Student: Our antibody Fv covers two helical stretches and the neighbouring loops of a TIR domain-containing protein from Acuticoccus.

The target is: MAVHGVFISSKSKDGGAIDRALRERFSEVYRVGVEFWLVDTARDADQLAAVMRPALSSSDKMFVAALTRDTFSMLSSAARLWLTAPGRGWNERRDGRGLEAGAETPLAFAVAA

The starting antibody, numbered sequentially along each chain, is: VH: EVKLVESGGDLVKPGGSLKLSCAASGFTFSDYFMSWVRQTPDKRLEWVATINPNGYRTYYPDSVKGRFTISRDNAKNTLYLQMSSLKSEDTAMYYCARGDERLPFLLAYWGQGTTVTVSS VL: DIELTQSPSSLTVTAGEKVTMSCKSSQSLDSPYDKLTYLTWYQQKPGQPPKLLIYWVSNRYSGVPDRFTGSGSGRDFTLTISSVQAEDLAVYYCQNSDFSPQTFGAGTKLELK

Predicted structure:
Amino acid sequence: MAVHGVFISSKSKDGGAIDRALRERFSEVYRVGVEFWLVDTARDADQLAAVMRPALSSSDKMFVAALTRDTFSMLSSAARLWLTAPGRGWNERRDGRGLEAGAETPLAFAVAA
Amino acid sequence: EVKLVESGGDLVKPGGSLKLSCAASGFTFSDYFMSWVRQTPDKRLEWVATINPNGYRTYYPDSVKGRFTISRDNAKNTLYLQMSSLKSEDTAMYYCARGDERLPFLLAYWGQGTTVTVSS
Amino acid sequence: DIELTQSPSSLTVTAGEKVTMSCKSSQSLDSPYDKLTYLTWYQQKPGQPPKLLIYWVSNRYSGVPDRFTGSGSGRDFTLTISSVQAEDLAVYYCQNSDFSPQTFGAGTKLELK
Repeated sequence: MAVHGVFISSKSKDGGAIDRALRERFSEVYRVGVEFWLVDTARDADQLAAVMRPALSSSDKMFVAALTRDTFSMLSSAARLWLTAPGRGWNERRDGRGLEAGAETPLAFAVAA
Repeated sequence: EVKLVESGGDLVKPGGSLKLSCAASGFTFSDYFMSWVRQTPDKRLEWVATINPNGYRTYYPDSVKGRFTISRDNAKNTLYLQMSSLKSEDTAMYYCARGDERLPFLLAYWGQGTTVTVSS
Repeated sequence: DIELTQSPSSLTVTAGEKVTMSCKSSQSLDSPYDKLTYLTWYQQKPGQPPKLLIYWVSNRYSGVPDRFTGSGSGRDFTLTISSVQAEDLAVYYCQNSDFSPQTFGAGTKLELK
């Protein structure tokens, strides 16, 4: 599991349609802004992008990255609760396997403090 | 006209090594997931390996993990499978397959295969 | 690993008949990583590599005739050919096409009387 930052920009689809497509595909989705979402999934960035691509047109832009805990945010209380929920994962160094390889321990107490 | 041409299949002894190649043309190779799938003599299909577009992520079943290495050279439009510690159960036709443009987990294009025989 | 069991192992039918074949999974194919079910069907004619037919249980790939229908959920899946034609004589494979690990069924061979 890791929280991913997801940027999607479309001329042909509004952000509400993209938000619905993300929530249809993933359980743990938080919309931060017009074109930016947080998605917590065991999918890596290429897999997340691949799952979303059928909902987008070929001209749409998408950027996906798994996030480390080295982040800064000035967000709503709801966003902070989502980010600190039990079981949130963060991208950490691995042996080159997928996100389900090896155990990850969420460091939610570090964010909440 | 997507084209995938496998090569490097041979007869090898158990414990031996072999490197397969797949030459790709007719598409932008570096944009696609690539896979190896094998078909054994009894016609069973077995997934062997997958590699993401930039080559940083690779995926294997337990049956080949540690023995086989998938790699790609995006400058040469070539996919590779390095096989070592070969066993008789590795005898198969080895296919190179390209992921679909929009649904990359789907194996939309396949080569004609190259035959690997592992026998004493 | 997820084992896929296809039945029957072979079918002999008359042209124009409806054909149904089964693929049963040892575990649910509902992905633990997203809300999708990665059940894919392939057709393989003699001397040819497999060709993609159906993805995500019931979606026909581009160019696949509408006589091919996929259905099912969880652990039980079905491929139906509504009216078999001579060019449909092939071996049909189901696949767990989740990104890793992927597995195939042993196939169902379709023959004409």

What does that surface offer?

Tutor: The target presents acidic Asp44 and Asp46, basic Arg43 and Arg53, and nonpolar Ala50, Val51 and Pro54. All structures and binding outcomes here are computed, not measured.

Student: Heavy-chain Pro104Thr/light-chain Tyr33Glu: good idea or bad idea for binding?

Tutor: Good idea; predicted affinity rises. Thr104 only grazes target Ala50, where proline rested. Glu33 keeps tyrosine's backbone hydrogen bond to target Thr41 and its packing against Ala42 and Arg43, adding a hydrogen bond to Ala42's backbone. An acid near Arg43 plausibly helps, though neither mutation is isolated. This becomes the incumbent, the best design so far, on which mutants are built.

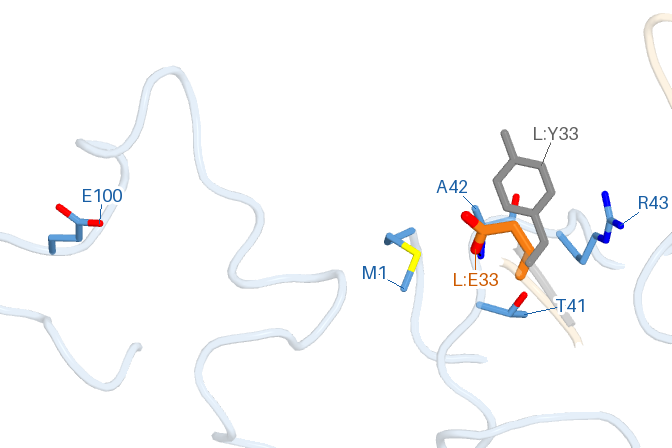
Light-chain Tyr33Glu, old side chain gray and new orange, with target Thr41, Ala42 and Arg43 in blue. Here and below, any dashes link polar atoms that lie close in one sampled model; the text follows the consensus of the predictions, so the two can differ.

Student: Gain, loss or no change from light-chain Glu33Ile/Tyr38Asp?

Tutor: A large predicted loss, with no reliable placement of the antibody. Isoleucine cannot make glutamate's side-chain hydrogen bond, and aspartate replaces a ring that skims target Arg43 and Val51. Either could be responsible.

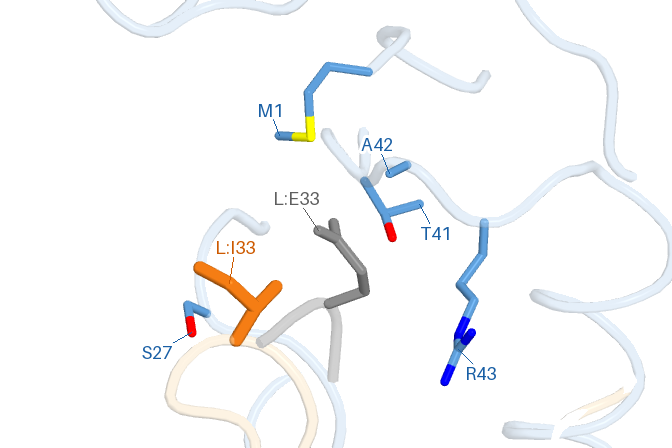
Light-chain Glu33Ile overlaid on the incumbent's pose, with target Thr41, Ala42 and Arg43.

Student: Should heavy-chain Arg57Lys be considered a gain-of-binding mutant?

Tutor: No, it is predicted to lose binding. Arginine forms salt bridges with target Asp44 and Asp46; lysine engages only Asp46. Charge alone seems insufficient, probably because arginine's broad tip can span both acids.

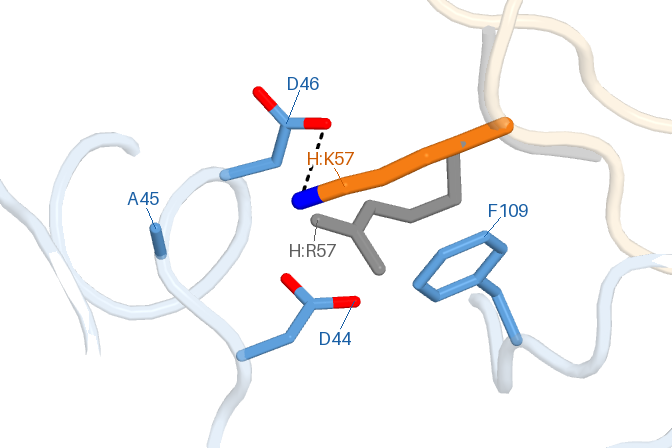
Heavy-chain Arg57Lys with target Asp44 and Asp46, the incumbent overlaid on the new pose.

Student: Is heavy-chain Phe105Asn/light-chain Tyr38Glu a good idea?

Tutor: Bad idea; predicted binding drops sharply, and the docking becomes uncertain. Phe105 lies against target Asp46, Gln47 and Ala50, a surface that small, polar asparagine probably covers poorly. Glu38 may also place charge awkwardly near target Val51.

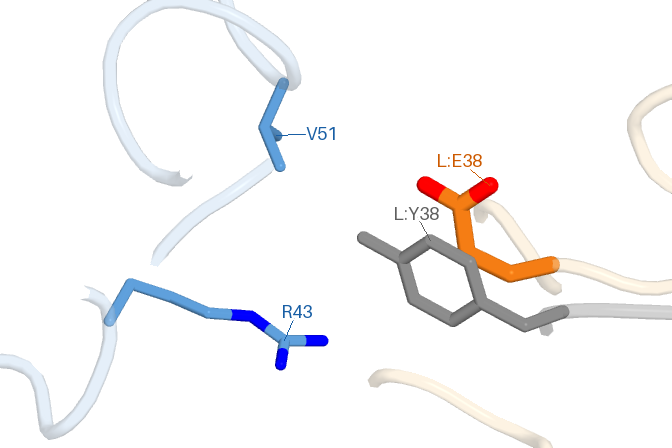
Light-chain Tyr38Glu overlaid on the incumbent's pose, with target Arg43 and Val51.

Student: Gain or loss from heavy-chain Phe33Asn/Phe105Ile?

Tutor: A large computed loss, leaving no trustworthy complex. Both original rings press against target Asp46. Isoleucine stays hydrophobic but lacks a flat face, so shape may matter, although Asn33 could equally be the cause.

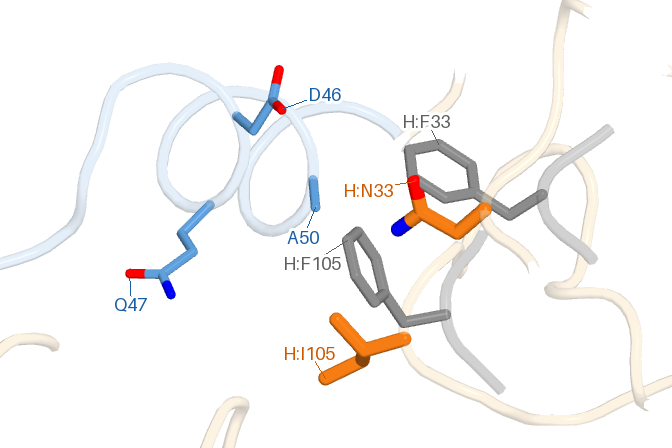
Heavy-chain Phe33Asn/Phe105Ile with target Asp46, Gln47 and Ala50.

Student: Does heavy-chain Asn52Met/Tyr59Ile count as a gain-of-binding mutant?

Tutor: No, modelled binding falls steeply, and the arrangement is unresolved. Asn52 hydrogen-bonds to target Asp46, and Tyr59 to Asp44. Nonpolar replacements cannot donate those bonds, presumably leaving the acids short of partners.

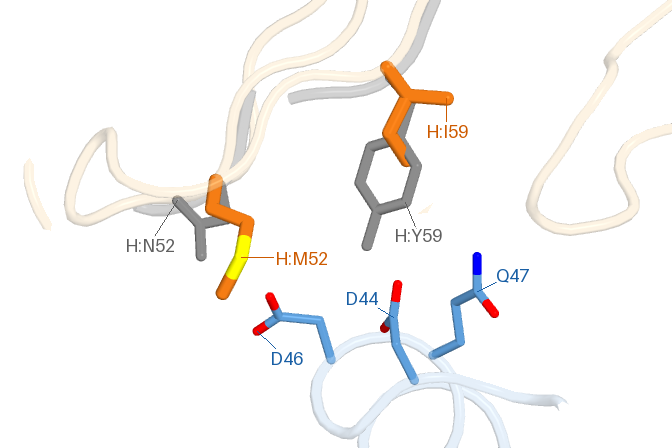
Heavy-chain Asn52Met/Tyr59Ile overlaid on the incumbent's pose, with target Asp44, Asp46 and Gln47.

Student: Heavy-chain Tyr59Ile/light-chain Glu33Asp: good idea or bad?

Tutor: Bad; predicted binding drops. Ile59 gives up tyrosine's hydrogen bond and packing with target Asp44. Asp33 trades the hydrogen bond to target Ala42 for a salt bridge with Arg43. Elsewhere, light-chain Lys35 picks up target Phe26, while light-chain Trp56 leaves target Pro54. Losing the tyrosine looks the likelier cost.

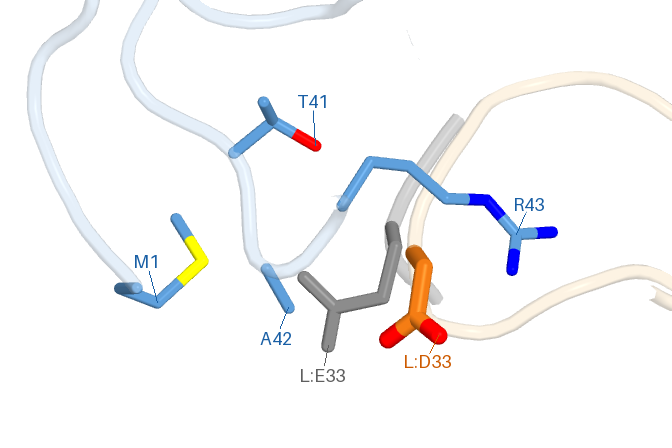
Light-chain Glu33Asp with target Thr41, Ala42 and Arg43.

Student: Gain, loss or no change from heavy-chain Tyr59His/Glu101Arg?

Tutor: A large predicted loss, without a dependable structure. Histidine may be too short to reach target Asp44 as tyrosine does. Glu101 sits at the edge of target Arg53, so reversing its charge could add repulsion.

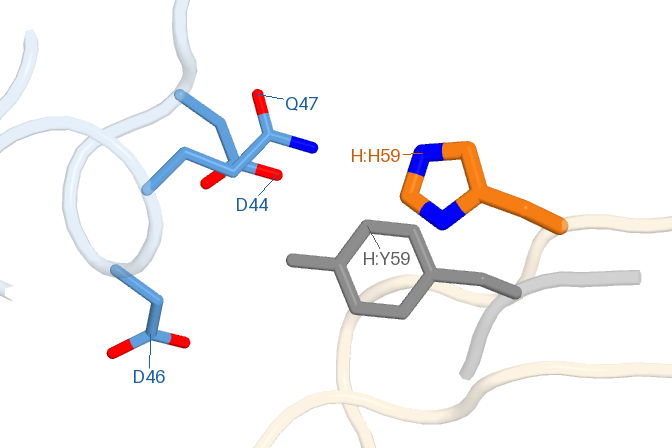
Heavy-chain Tyr59His with target Asp44, Asp46 and Gln47.

Student: Is heavy-chain Arg102Thr/Leu103Val a gain-of-binding mutant?

Tutor: No, it is expected to lose binding. Arg102 hydrogen-bonds to the backbone of target Pro54 and Leu56, despite lying near positive Arg53. Threonine merely rests against Pro54. Val103 retains leucine's contact with that proline, but the smaller pair may fill the space less well.

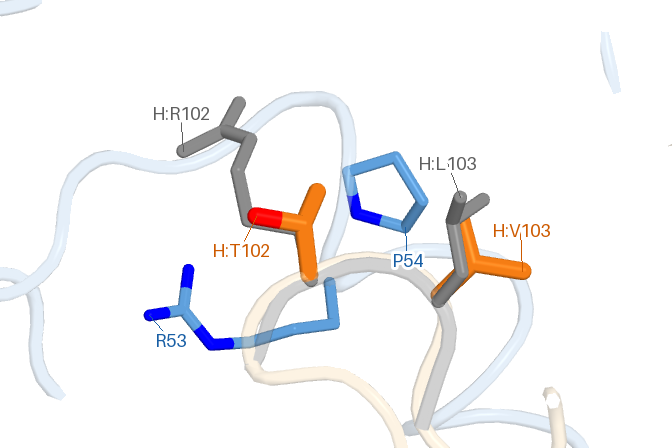
Heavy-chain Arg102Thr/Leu103Val with target Arg53 and Pro54, the incumbent overlaid on the new pose.

Student: Is heavy-chain Phe33Leu/Glu101Asp a good idea?

Tutor: Bad idea; computed binding drops. Asp101 gains a backbone hydrogen bond to target Arg53, but Leu33 loses the ring's contact with target Asp46, and heavy-chain Arg57 loses its bridge to that acid. The ring may help hold that charge pair in place.

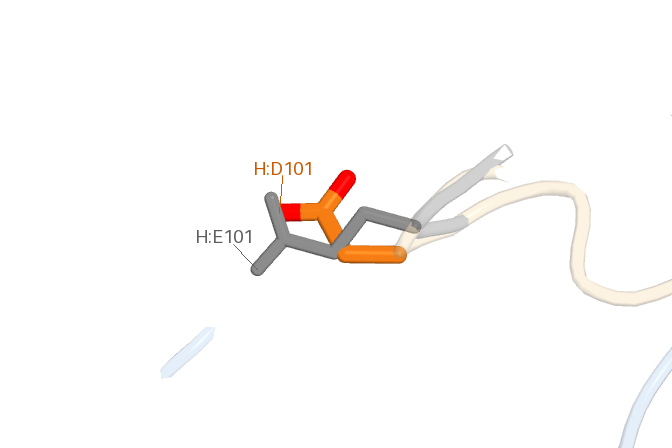
Heavy-chain Glu101Asp, with no target residue near enough to draw.

Student: Gain or loss from heavy-chain Arg102Ser/light-chain Ser31Asp?

Tutor: A large predicted loss, with no convincing docking. Ser102 is probably too short for arginine's bonds to the target backbone. Ser31 hydrogen-bonds to target Arg43, which already pairs with light-chain Asp34 and Asp98, so an acid at this spot might crowd like charges.

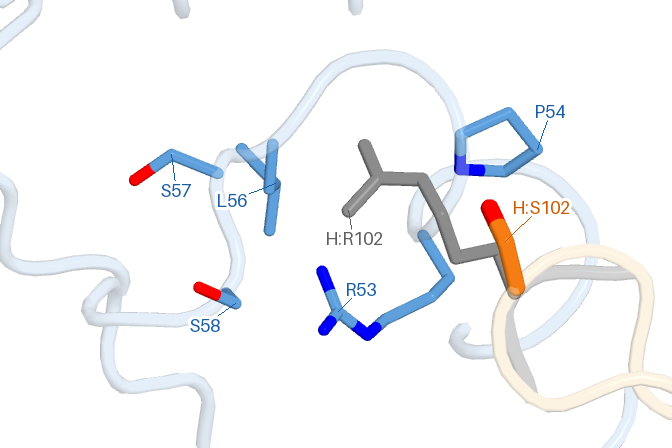
Heavy-chain Arg102Ser overlaid on the incumbent's pose, with target Arg53, Pro54 and Leu56.

Student: Should heavy-chain Gly99Glu be considered a gain-of-binding mutant?

Tutor: No, it loses predicted binding. Glycine has no stable target contact, whereas glutamate forms a salt bridge with target Arg53. Meanwhile, heavy-chain Thr104 takes over from Phe105 against target Ala50. Replacing glycine may distort the loop at a cost the bridge cannot repay.

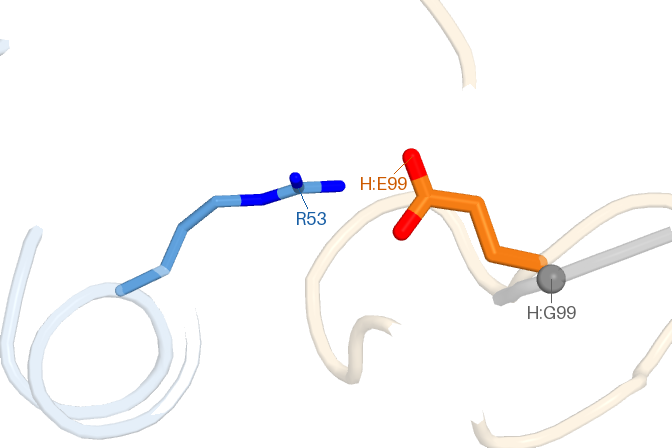
Heavy-chain Gly99Glu with target Arg53.

Student: Heavy-chain Arg57Tyr/light-chain Tyr38Gln: good idea or bad?

Tutor: Bad; modelled binding plunges, and the antibody's position is uncertain. Neutral tyrosine cannot reproduce arginine's salt bridges to target Asp44 and Asp46. Removing Tyr38 again accompanies a large loss despite its slight contacts, though each time alongside another mutation.

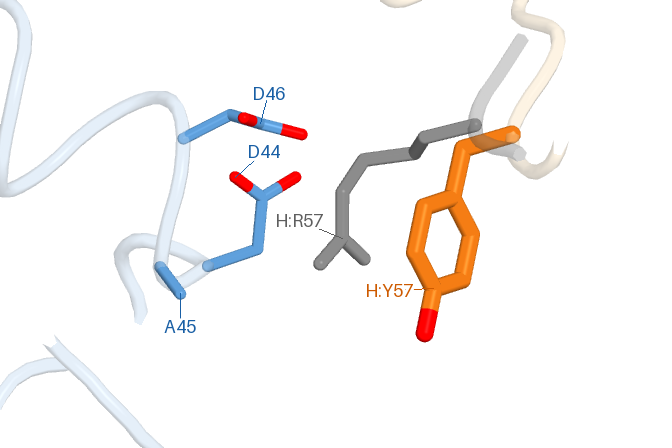
Heavy-chain Arg57Tyr overlaid on the incumbent's pose, with target Asp44, Ala45 and Asp46.

Student: Gain, loss or no change from heavy-chain Asn54Gly/light-chain Glu33Asp?

Tutor: A predicted gain, and both mutations join the incumbent. Neither Asn54 nor Gly54 steadily touches the target. Asp33 again swaps the hydrogen bond to target Ala42 for a salt bridge with Arg43. The shorter acid may fit better, though glycine could contribute indirectly. This also points to heavy-chain Tyr59Ile as the liability in the earlier pairing.

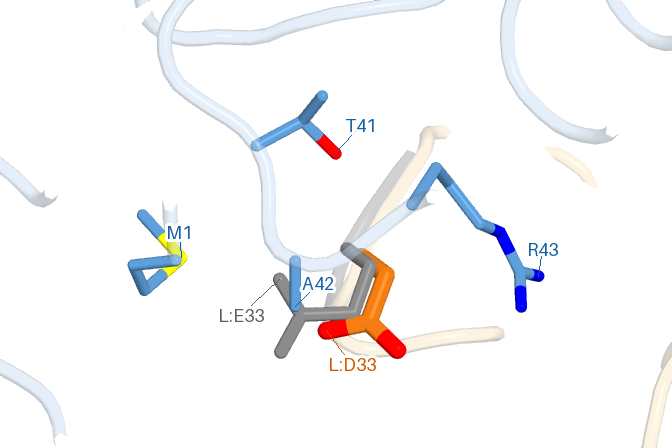
Light-chain Glu33Asp with target Thr41, Ala42 and Arg43.

Student: Does heavy-chain Arg57Pro/light-chain Asp34Glu gain binding?

Tutor: No, it is predicted to lose a great deal. Proline forfeits the bridges to target Asp44 and Asp46. Glu34 keeps its bridge to target Arg43, but its loop seems to shift: light-chain Ser31 and Asp33 lose their hydrogen bonds to target Arg43 and Thr41, respectively, while light-chain Pro32 and Asp33 gain backbone bonds to target Ser27.

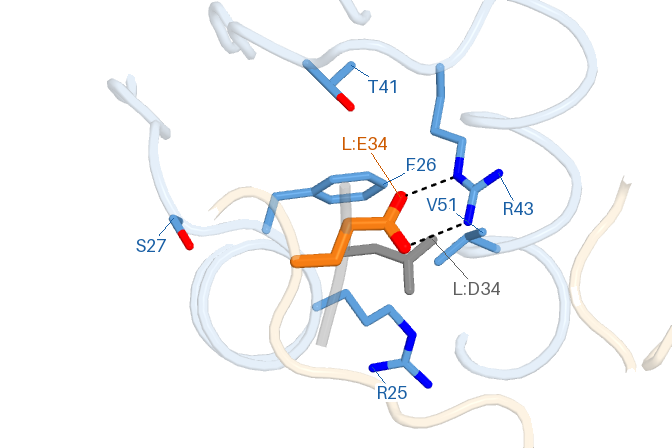
Light-chain Asp34Glu with target Phe26, Ser27, Thr41 and Arg43.

Student: Heavy-chain Arg102Ile: good idea or bad?

Tutor: Good; predicted affinity rises, making this the incumbent. Arginine's hydrogen bonds to the backbone of target Pro54 and Leu56 give way to packing against Arg53 and Pro54. A sizeable hydrophobic group probably suits the proline ring and Arg53's hydrocarbon stem. Threonine and serine also remove the charge, but are smaller and polar, and their mutants carry other mutations.

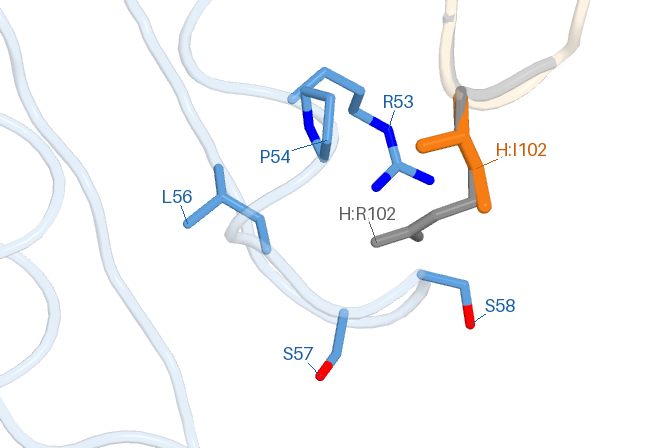
Heavy-chain Arg102Ile with target Arg53, Pro54 and Leu56.

Student: Gain or loss from heavy-chain Leu107Pro/light-chain Ser100Asn?

Tutor: A computed gain, and both are kept. Neither position has a lasting target contact before or after, yet heavy-chain Glu101 gains a salt bridge with target Arg53, and light-chain Lys35 settles against target Phe26. Altered loop shape may explain this, but neither mutation can be credited alone.

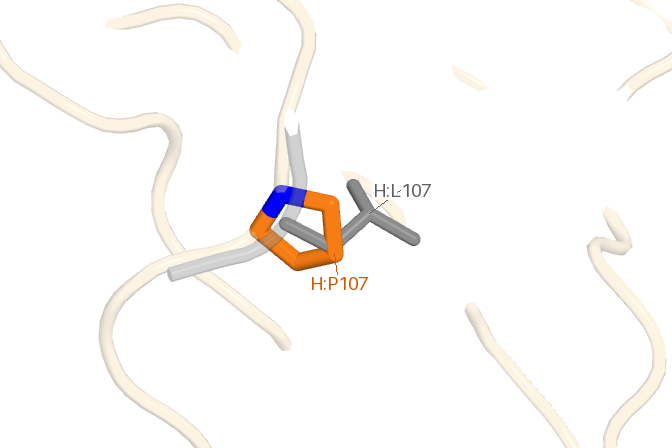
Heavy-chain Leu107Pro, with no target residue near enough to draw.

Student: Which design is best overall?

Tutor: This incumbent, carrying heavy-chain Asn54Gly/Arg102Ile/Pro104Thr/Leu107Pro and light-chain Tyr33Asp/Ser100Asn. Its interface is confidently modelled, and its predicted binding is far better than the starting antibody's.

Its sequence is: VH: EVKLVESGGDLVKPGGSLKLSCAASGFTFSDYFMSWVRQTPDKRLEWVATINPGGYRTYYPDSVKGRFTISRDNAKNTLYLQMSSLKSEDTAMYYCARGDEILTFLPAYWGQGTTVTVSS VL: DIELTQSPSSLTVTAGEKVTMSCKSSQSLDSPDDKLTYLTWYQQKPGQPPKLLIYWVSNRYSGVPDRFTGSGSGRDFTLTISSVQAEDLAVYYCQNSDFNPQTFGAGTKLELK

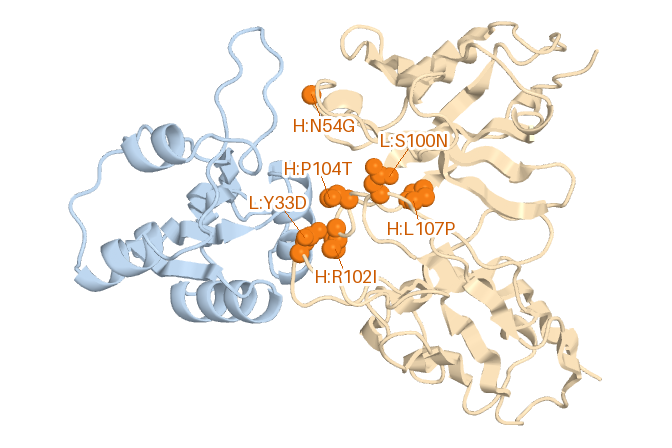
The whole final complex, target pale blue and binder pale orange, with side chains that differ from the start as orange spheres.

Student: So what does this target want from a binder?

Tutor: At target Asp44 and Asp46, the predictions favor heavy-chain Arg57 spanning both acids, supported by the hydrogen-bond donors Asn52 and Tyr59 and the rings of Phe33 and Phe105 on the same chain.

Around target Arg43, they favor short acids at light-chain 33, 34 and 98, with neutral Ser31 and aromatic Phe99 alongside. Light-chain Lys35 holds the target stretch from Arg23 to Ser27. At target Arg53 and Pro54, they favor hydrophobic heavy-chain Ile102 beside acidic Glu101.

They disfavor replacing heavy-chain Arg57, stripping away its neighbouring donors and rings, or forcing a salt bridge from heavy-chain Gly99. Light-chain Tyr38 also looks safer left alone, though that evidence comes only from paired mutations.